Client: A tyrosine on one of the target's helices stands out at this site, its ring surrounded by nanobody side chains. The target is an ENTH domain-containing protein from Pentapetalae plants.

Target sequence: MAEIAQATKKFSECSIAMNVLWTRLKEIDKNWRYVYKALVVLEYLVAHGSERAVDDIVEHTYHISSLTKFEYVEPNGKDVGINVRKKAEHIVSLLNDKDRIQEVRDKASANRENQDLHP

Starting nanobody: QVQLQESGGGLVQAGGSLRLSCAASGSISRILVSGWYRQAPGKQRELVAAINGLDATHYANSVKGRFTISRDNAANTVYLQMNSLKPEDTAVYYCNVNLRARGESLSDYWGQGTQVTVSS

Folding the sequences together gives this model.
């Protein structure tokens, strides 16, 4: 997570990292964990990534919102698609709230500074 | 309970302009993402433009510089201004809105589609 956030601070590395994430969101069915993990990374980057990464994520809100209807049921009958849908809904709500975005970024920054000051 | 009403399509000559509108009605708390998709005969539906509640926009490469998406939050309406229209823009255009209805979770809604035909 921290290594990915740091990578988004360089122009070329940010572009490559973000493209991998957007590509992972296109997975379906049995590969639902790739989608879920990519959403978790995107959420992390809203708080910890570069401003450029956050801008890219906000511009692609439409892609994340398309996952609020993600469907997959495992052969055993378990609806695991709900994990993707709920995460997507949370992130879409976050991405439409400028104050909430700033709040999660400020909290993340304060935690890093607090850890640096720890005796 | 939520209904989308699309308007503004029709027949236009190449180089002309059209403005599509999509008005959402019903018990709506908030619209989070709005977009326009299009589908030409024999092709897959494709994203044309999207806008979120922070007015961040995204456009398909084929329409950049010619089309503009905008919204009127008070009217729960999203617009697509289409300039410099080309015959390859001929398609059925669909409004898509991701919104929270009053007392409900976030849901995805689609319009019925409006035909845009660009003649040479």
């Amino acid at each position: 997570m921290a290594e990915i956030a740091q990578a988004t601070k360089k122009f070329s590395e940010c572009s490559i990292a973000m493209n991998v994430l957007w590509t992972r969101l296109k997975e379906i069915d049995k590969n639902w964990r790739y989608v879920y993990k990519a959403l978790v990374v995107l959420e992390y980057l809203v708080a910890h990534g570069s401003e450029r990464a956050v801008d890219d994520i906000v511009e692609h809100t439409y892609h994340i919102s398309s996952l609020t209807k993600f469907e997959y049921v495992e052969p055993n009958g378990k609806d695991v698609g709900i994990n993707v849908r709920k995460k997507a809904e949370h992130i879409v709500s976050l991405l439409n709230d400028k104050d909430r975005i700033q709040e999660v970024r400020d909290k993340a920054s304060a935690n890093r500074e607090n850890q640096d000051l720890h005796p | 309970q939520v209904q989308l009403q699309e308007s503004g399509g029709g027949l236009v000559q190449a180089g002309g302009s059209l403005r599509l509108s999509c008005a959402a009605s019903g018990s709506i708390s908030r619209i989070l993402v709005s977009g326009w998709y299009r589908q030409a005969p024999g092709k897959q539906r494709e994203l044309v433009a999207a806008i979120n509640g922070l007015d961040a926009t995204h456009y398909a490469n084929s329409v950049k510089g010619r089309f503009t998406i905008s919204r009127d939050n008070a009217a729960n309406t999203v617009y697509l201004q289409m300039n410099s229209l080309k015959p390859e823009d001929t398609a059925v255009y669909y409004c898509n809105v991701n919104l929270r209805a009053r007392g409900e979770s976030l849901s995805d809604y689609w319009g019925q589609g409006t035909q845009v035909t660009v003649s040479s």

Consultant: That is the target's Tyr62, met by the binder's Val33, Leu47, Ala50 and His58. Numbering is sequential along each chain, not an antibody scheme. Every structure and binding outcome here is computed, not measured.

Client: What happens with p.Leu54Asn and p.Arg100Met in the binder?

Consultant: The pair comes out behind the starting design in the prediction. In CDR2, Asn54 keeps leucine's contacts with the target's Asn96 and Lys98 and adds a hydrogen bond to its Leu95 backbone. In CDR3, uncharged Met100 loses arginine's salt bridge to target Glu89 and hydrogen bond to Ser93. Binder Ala56 and Leu106 also lose contacts. Either substitution could be responsible.

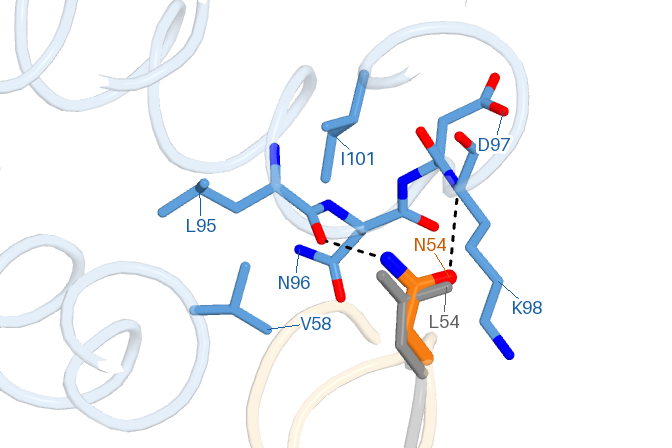
Binder p.Leu54Asn near target Leu95, Asn96 and Lys98, with the old side chain gray, the new one orange and target residues blue. Here and below, any dashes link polar atoms that lie close in one sampled model; the text counts only contacts that most of the models share.

Client: And p.Arg30Gly, in CDR1?

Consultant: The prediction is about level, so the starting design stays. Arg30 lies against the target's Asn96 and hydrogen-bonds to its backbone. Glycine does neither, suggesting those contacts are dispensable.

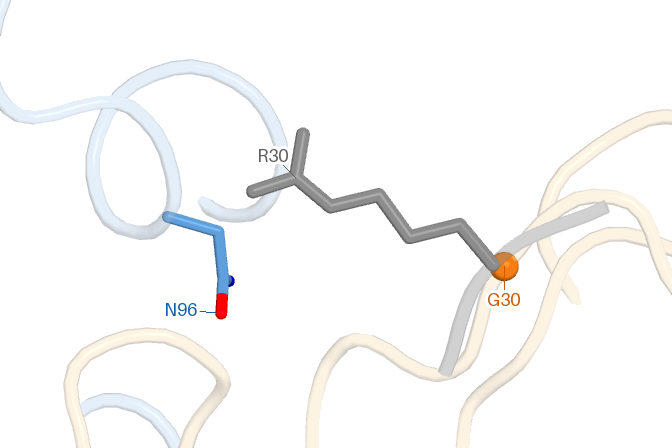
Binder p.Arg30Gly beside target Asn96.

Client: What about p.Asn98Ser, p.Arg100Ser and p.Leu106Phe, all in CDR3?

Consultant: They finish roughly even and are not kept. Ser98 loses asparagine's hydrogen bond to target Thr68 and only grazes Ser65, while Ser100 loses arginine's contacts. Phe106 adds target Thr68 to leucine's partners, Glu89 and Val92, and its backbone bonds to Lys69 instead of Glu89. Gains may offset losses.

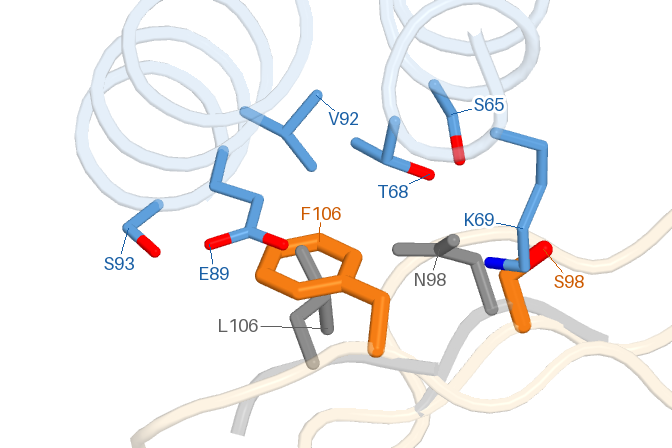
Binder p.Leu106Phe and p.Asn98Ser with target Ser65, Thr68, Lys69, Glu89 and Val92.

Client: How do p.Leu54Trp and p.Asp108Lys fare?

Consultant: They fall behind in the prediction, with no reliable placement of the binder. Tryptophan may be too bulky beside the target's Asn96 and Lys98. In CDR3, lysine puts a positive charge where Asp108 formed a salt bridge with target Lys69, so repulsion is also plausible.

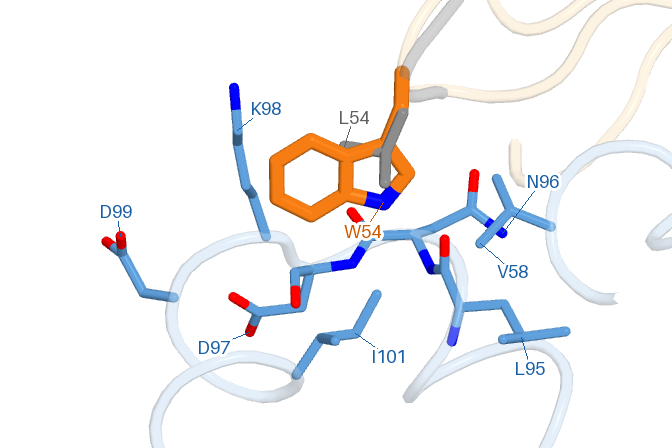
Binder p.Leu54Trp laid onto the earlier pose, near target Asn96 and Lys98.

Client: What do p.Arg100Tyr and p.Leu106Ile do?

Consultant: This pair comes out ahead in the prediction and becomes the best design so far. Tyr100 gives up the salt bridge and only brushes target Ser93. Ile106 loses the backbone bond to target Glu89 but rests against Thr68, Glu89 and Val92. Nonpolar contact there may outweigh the lost polar bonds, though neither substitution is isolated.

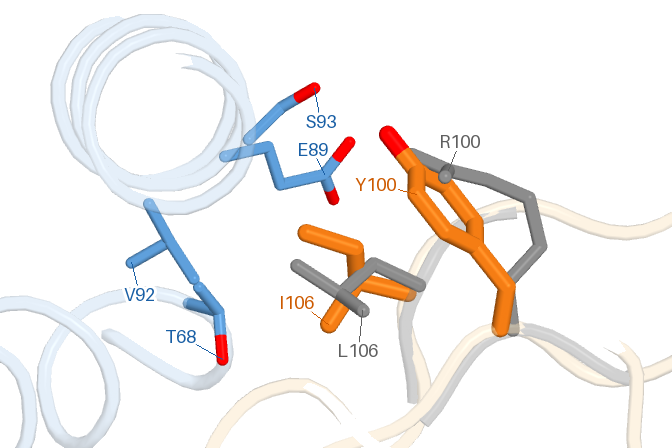
Binder p.Leu106Ile and p.Arg100Tyr with target Thr68, Glu89, Val92 and Ser93.

Client: On that design, what about p.Val33Asn, p.Asn52Thr and p.His58Leu?

Consultant: The prediction puts them far behind, without a trustworthy pose. Binder Val33 and His58 flanked the target's Tyr62, with histidine hydrogen-bonding to it. Binder Asn52 bonded to target Thr61 and the Val58 backbone. Making valine polar, shortening asparagine and removing histidine's polar ring could each disturb this patch.

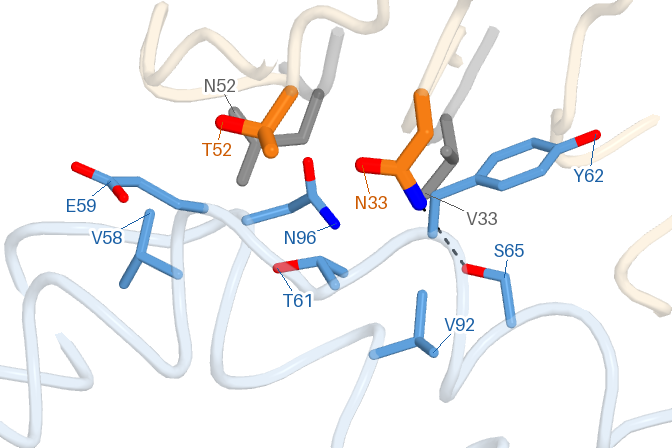
Binder p.Val33Asn and p.Asn52Thr near target Val58, Thr61, Tyr62 and Ser65.

Client: And p.Leu32Phe alone?

Consultant: It comes out far behind, and the predicted placement is uncertain. In CDR1, Leu32 nestles against the target's Val92 and Asn96, its backbone hydrogen-bonding to Asn96. Phenylalanine is also hydrophobic, so the likely trouble is the size and shape of its ring.

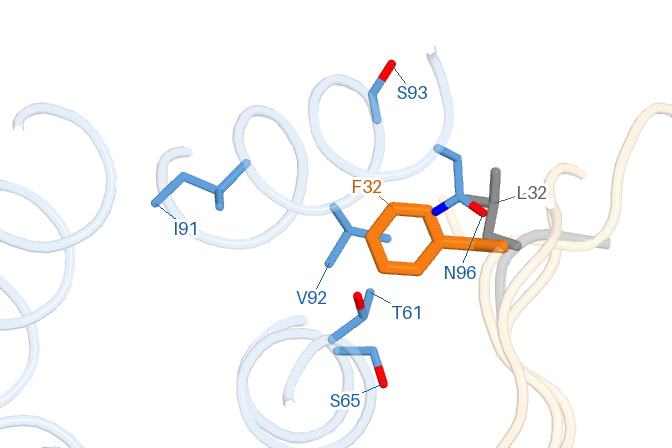
Binder p.Leu32Phe laid onto the earlier pose, near target Val92 and Asn96.

Client: What comes of p.Asn52Arg with p.Leu54Thr?

Consultant: They trail by a wide margin, with no dependable pose predicted. Long, charged arginine may not fit where Asn52 bonded to the target's Val58 and Thr61. Threonine offers less nonpolar surface than leucine to target Asn96 and Lys98.

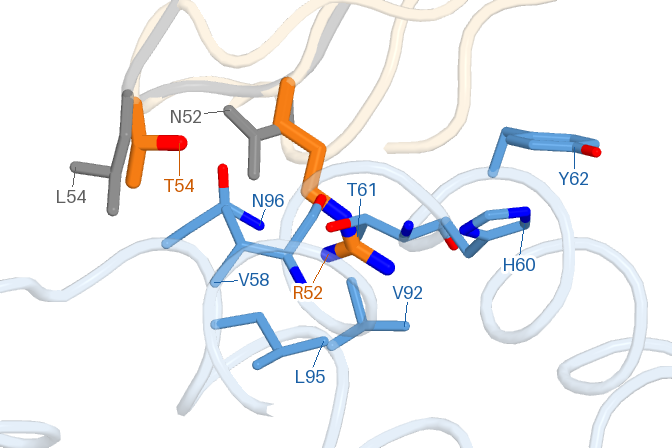
Binder p.Asn52Arg and p.Leu54Thr laid onto the earlier pose, near target Val58, Thr61 and Asn96.

Client: How about p.Asn52Val, p.Leu54Tyr and p.Asp108Phe?

Consultant: Far behind is the prediction, and the binder finds no convincing position. Valine cannot make Asn52's side-chain hydrogen bonds, tyrosine adds bulk beside target Lys98, and phenylalanine removes the negative charge near target Lys69. Their effects cannot be separated.

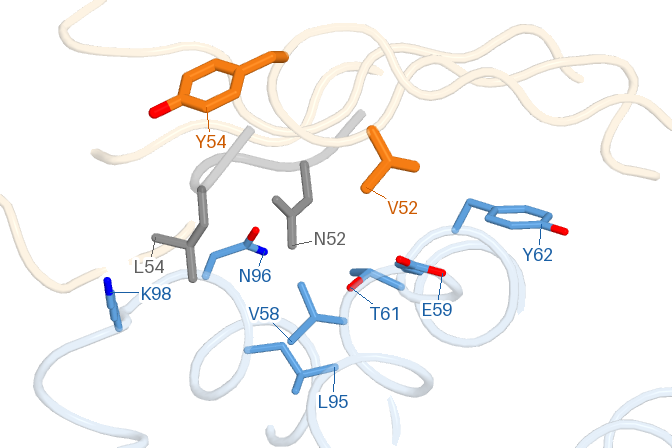
Binder p.Asn52Val and p.Leu54Tyr near target Val58, Thr61, Asn96 and Lys98.

Client: And p.Leu32Tyr, p.Leu54Gly and p.Asp108Gln?

Consultant: These land far behind, their modelled pose unreliable. Tyrosine puts a ring by target Val92, as phenylalanine did, which might suffice. Glycine also removes the side chain that met target Asn96 and Lys98, and glutamine drops the charge near Lys69.

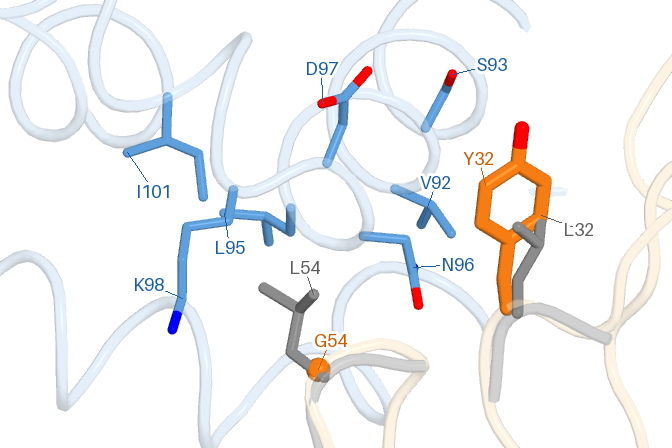
Binder p.Leu32Tyr and p.Leu54Gly laid onto the earlier pose, near target Val92, Asn96 and Lys98.

Client: What does p.Thr57Lys change?

Consultant: The prediction hardly moves, and the best design so far stands. Both side chains at this CDR2 position only skim the target's Glu59, so the added charge forms no salt bridge.

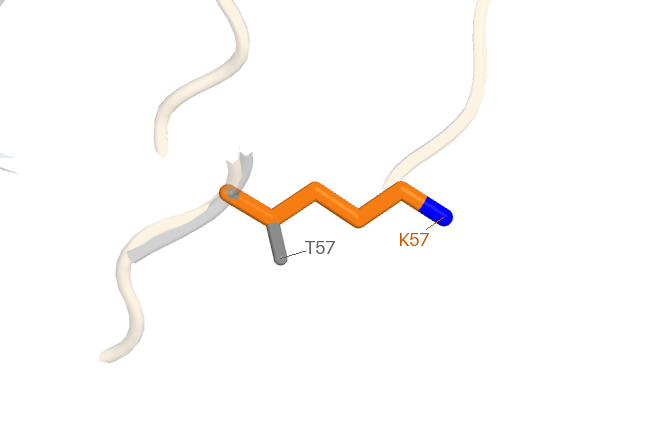
Binder p.Thr57Lys, with no target residue close enough to draw.

Client: What about p.Asn52Leu, p.Gly53Leu and p.Leu54Ala?

Consultant: They come out far behind in the prediction, with no settled pose. Leu52 lacks asparagine's hydrogen-bonding amide, and Ala54 has little reach toward target Lys98. Gly53's backbone bonded to target Asn96, an approach that a leucine side chain might obstruct.

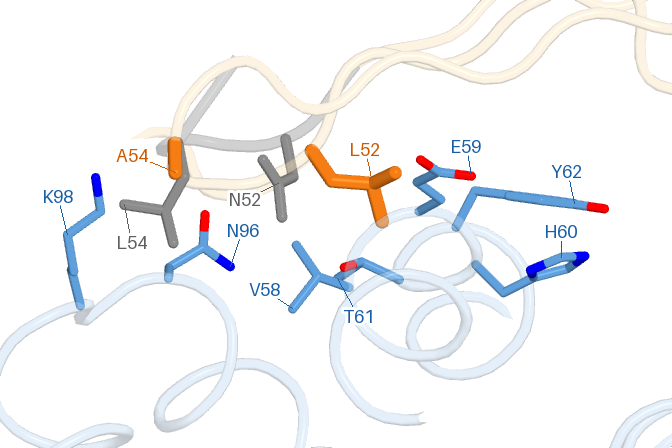
Binder p.Asn52Leu and p.Leu54Ala laid onto the earlier pose, near target Val58, Thr61, Asn96 and Lys98.

Client: And p.Leu54Asn with p.Asn98Asp?

Consultant: The prediction leaves this pair far behind. Asn54 again bonds to the target's Leu95 backbone, and binder Ala56 again loses target Glu59. Binder Asp98 trades a hydrogen bond to target Thr68 for one to Ser65 and a salt bridge with Lys69. These contacts do not explain the drop, though stripping water from polar groups may cost more than their bonds return.

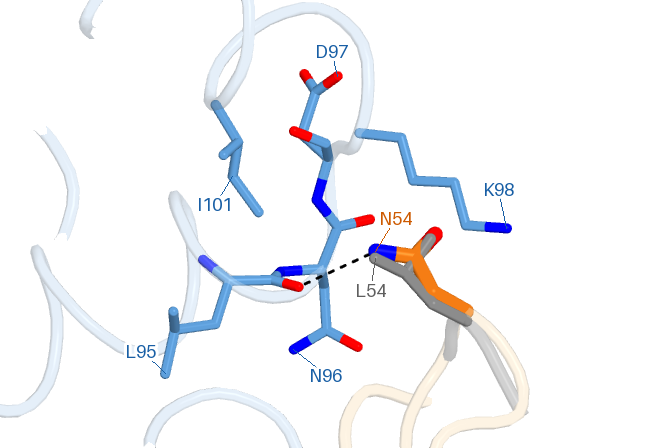
Binder p.Leu54Asn with target Leu95, Asn96 and Lys98.

Client: How does a trial of p.Leu32Phe, p.Tyr100Arg and p.Ser107Gly go?

Consultant: It comes out far behind, in a different predicted pose. Phe32 leaves the target's Val92 and Asn96 for His63, Ser66 and Leu67, while Arg100 moves from near Ser93 to target Ile28. Binder position 107 has no lasting contact either way. The shift fits the idea that the original site cannot accommodate Phe32.

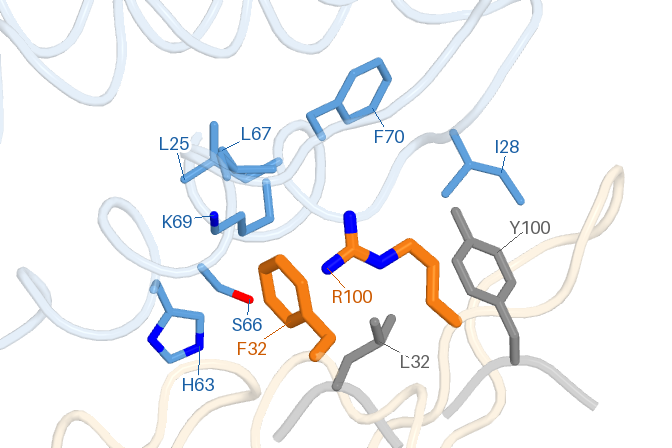
Binder p.Leu32Phe and p.Tyr100Arg near target Ile28, His63, Ser66 and Leu67, with the old binder laid onto the new pose.

Client: What about p.Leu54Ile?

Consultant: It comes out ahead in the prediction and is now the best design so far. Isoleucine keeps leucine's contacts with the target's Asn96 and Lys98, and binder Tyr100 gains contact with target Glu89. With size and hydrophobicity preserved, the different branching may simply fit better.

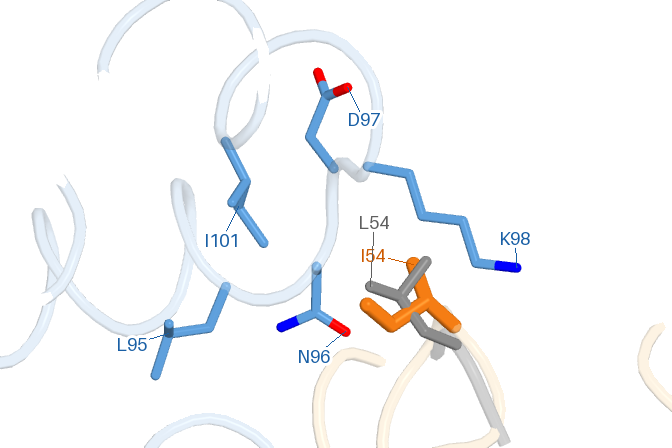
Binder p.Leu54Ile with target Asn96 and Lys98.

Client: And p.Arg30Gln, p.Thr57Lys and p.Asp108Glu on top of that?

Consultant: The prediction places them ahead, and all are kept. Gln30 loses arginine's backbone bond to target Asn96, Lys57 still only skims Glu59, and Glu108 touches Lys69 more lightly than aspartate did. Elsewhere, binder Ile106 gains a backbone bond to target Glu89 and contact with Val92, while binder Asn98 switches its hydrogen bond from target Thr68 to Ser65. The benefit may be indirect, and no single substitution can be credited.

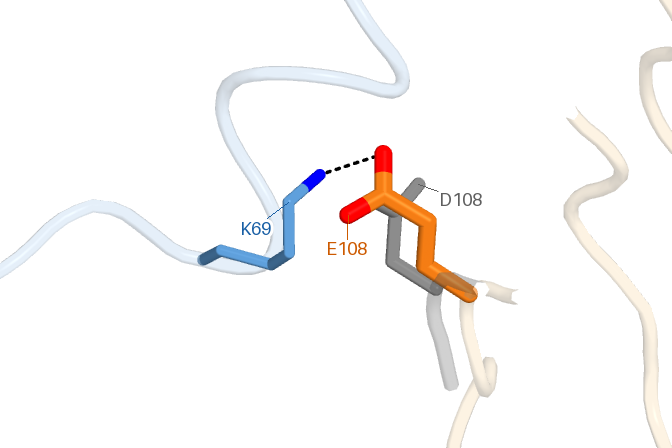
Binder p.Asp108Glu beside target Lys69.

Client: Which design is best overall?

Consultant: That last one, carrying p.Arg30Gln, p.Leu54Ile, p.Thr57Lys, p.Arg100Tyr, p.Leu106Ile and p.Asp108Glu. It comes out far ahead of the start in the prediction, with a confidently modelled interface.

Final nanobody: QVQLQESGGGLVQAGGSLRLSCAASGSISQILVSGWYRQAPGKQRELVAAINGIDAKHYANSVKGRFTISRDNAANTVYLQMNSLKPEDTAVYYCNVNLYARGESISEYWGQGTQVTVSS

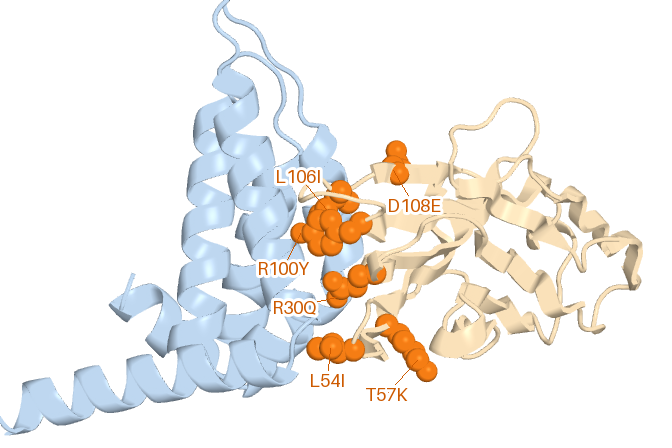
The final complex, with the target pale blue, the binder pale orange and side chains that differ from the start as orange spheres.

Client: So what does this target want from a binder?

Consultant: The predictions favor keeping binder Val33, Leu47, Ala50 and His58 around target Tyr62, and Asn52's small amide by target Val58 and Thr61, although these were never changed singly. Around target Val92, Asn96 and Lys98, they favor the binder's Leu32, compact Gly53 and medium-sized, hydrophobic Ile54. Aliphatic Ile106 suits the patch at target Glu89 and Val92, and the best design keeps binder Asn98 near target Ser65 and an acidic residue at 108 near Lys69. The arginines at binder positions 30 and 100 appear expendable.

The predictions argue most clearly against an aromatic ring at binder position 32. With less certainty, since other substitutions came along, they disfavor replacing Asn52 or making position 54 aromatic, polar or tiny. Close fit appears to matter more here than extra salt bridges.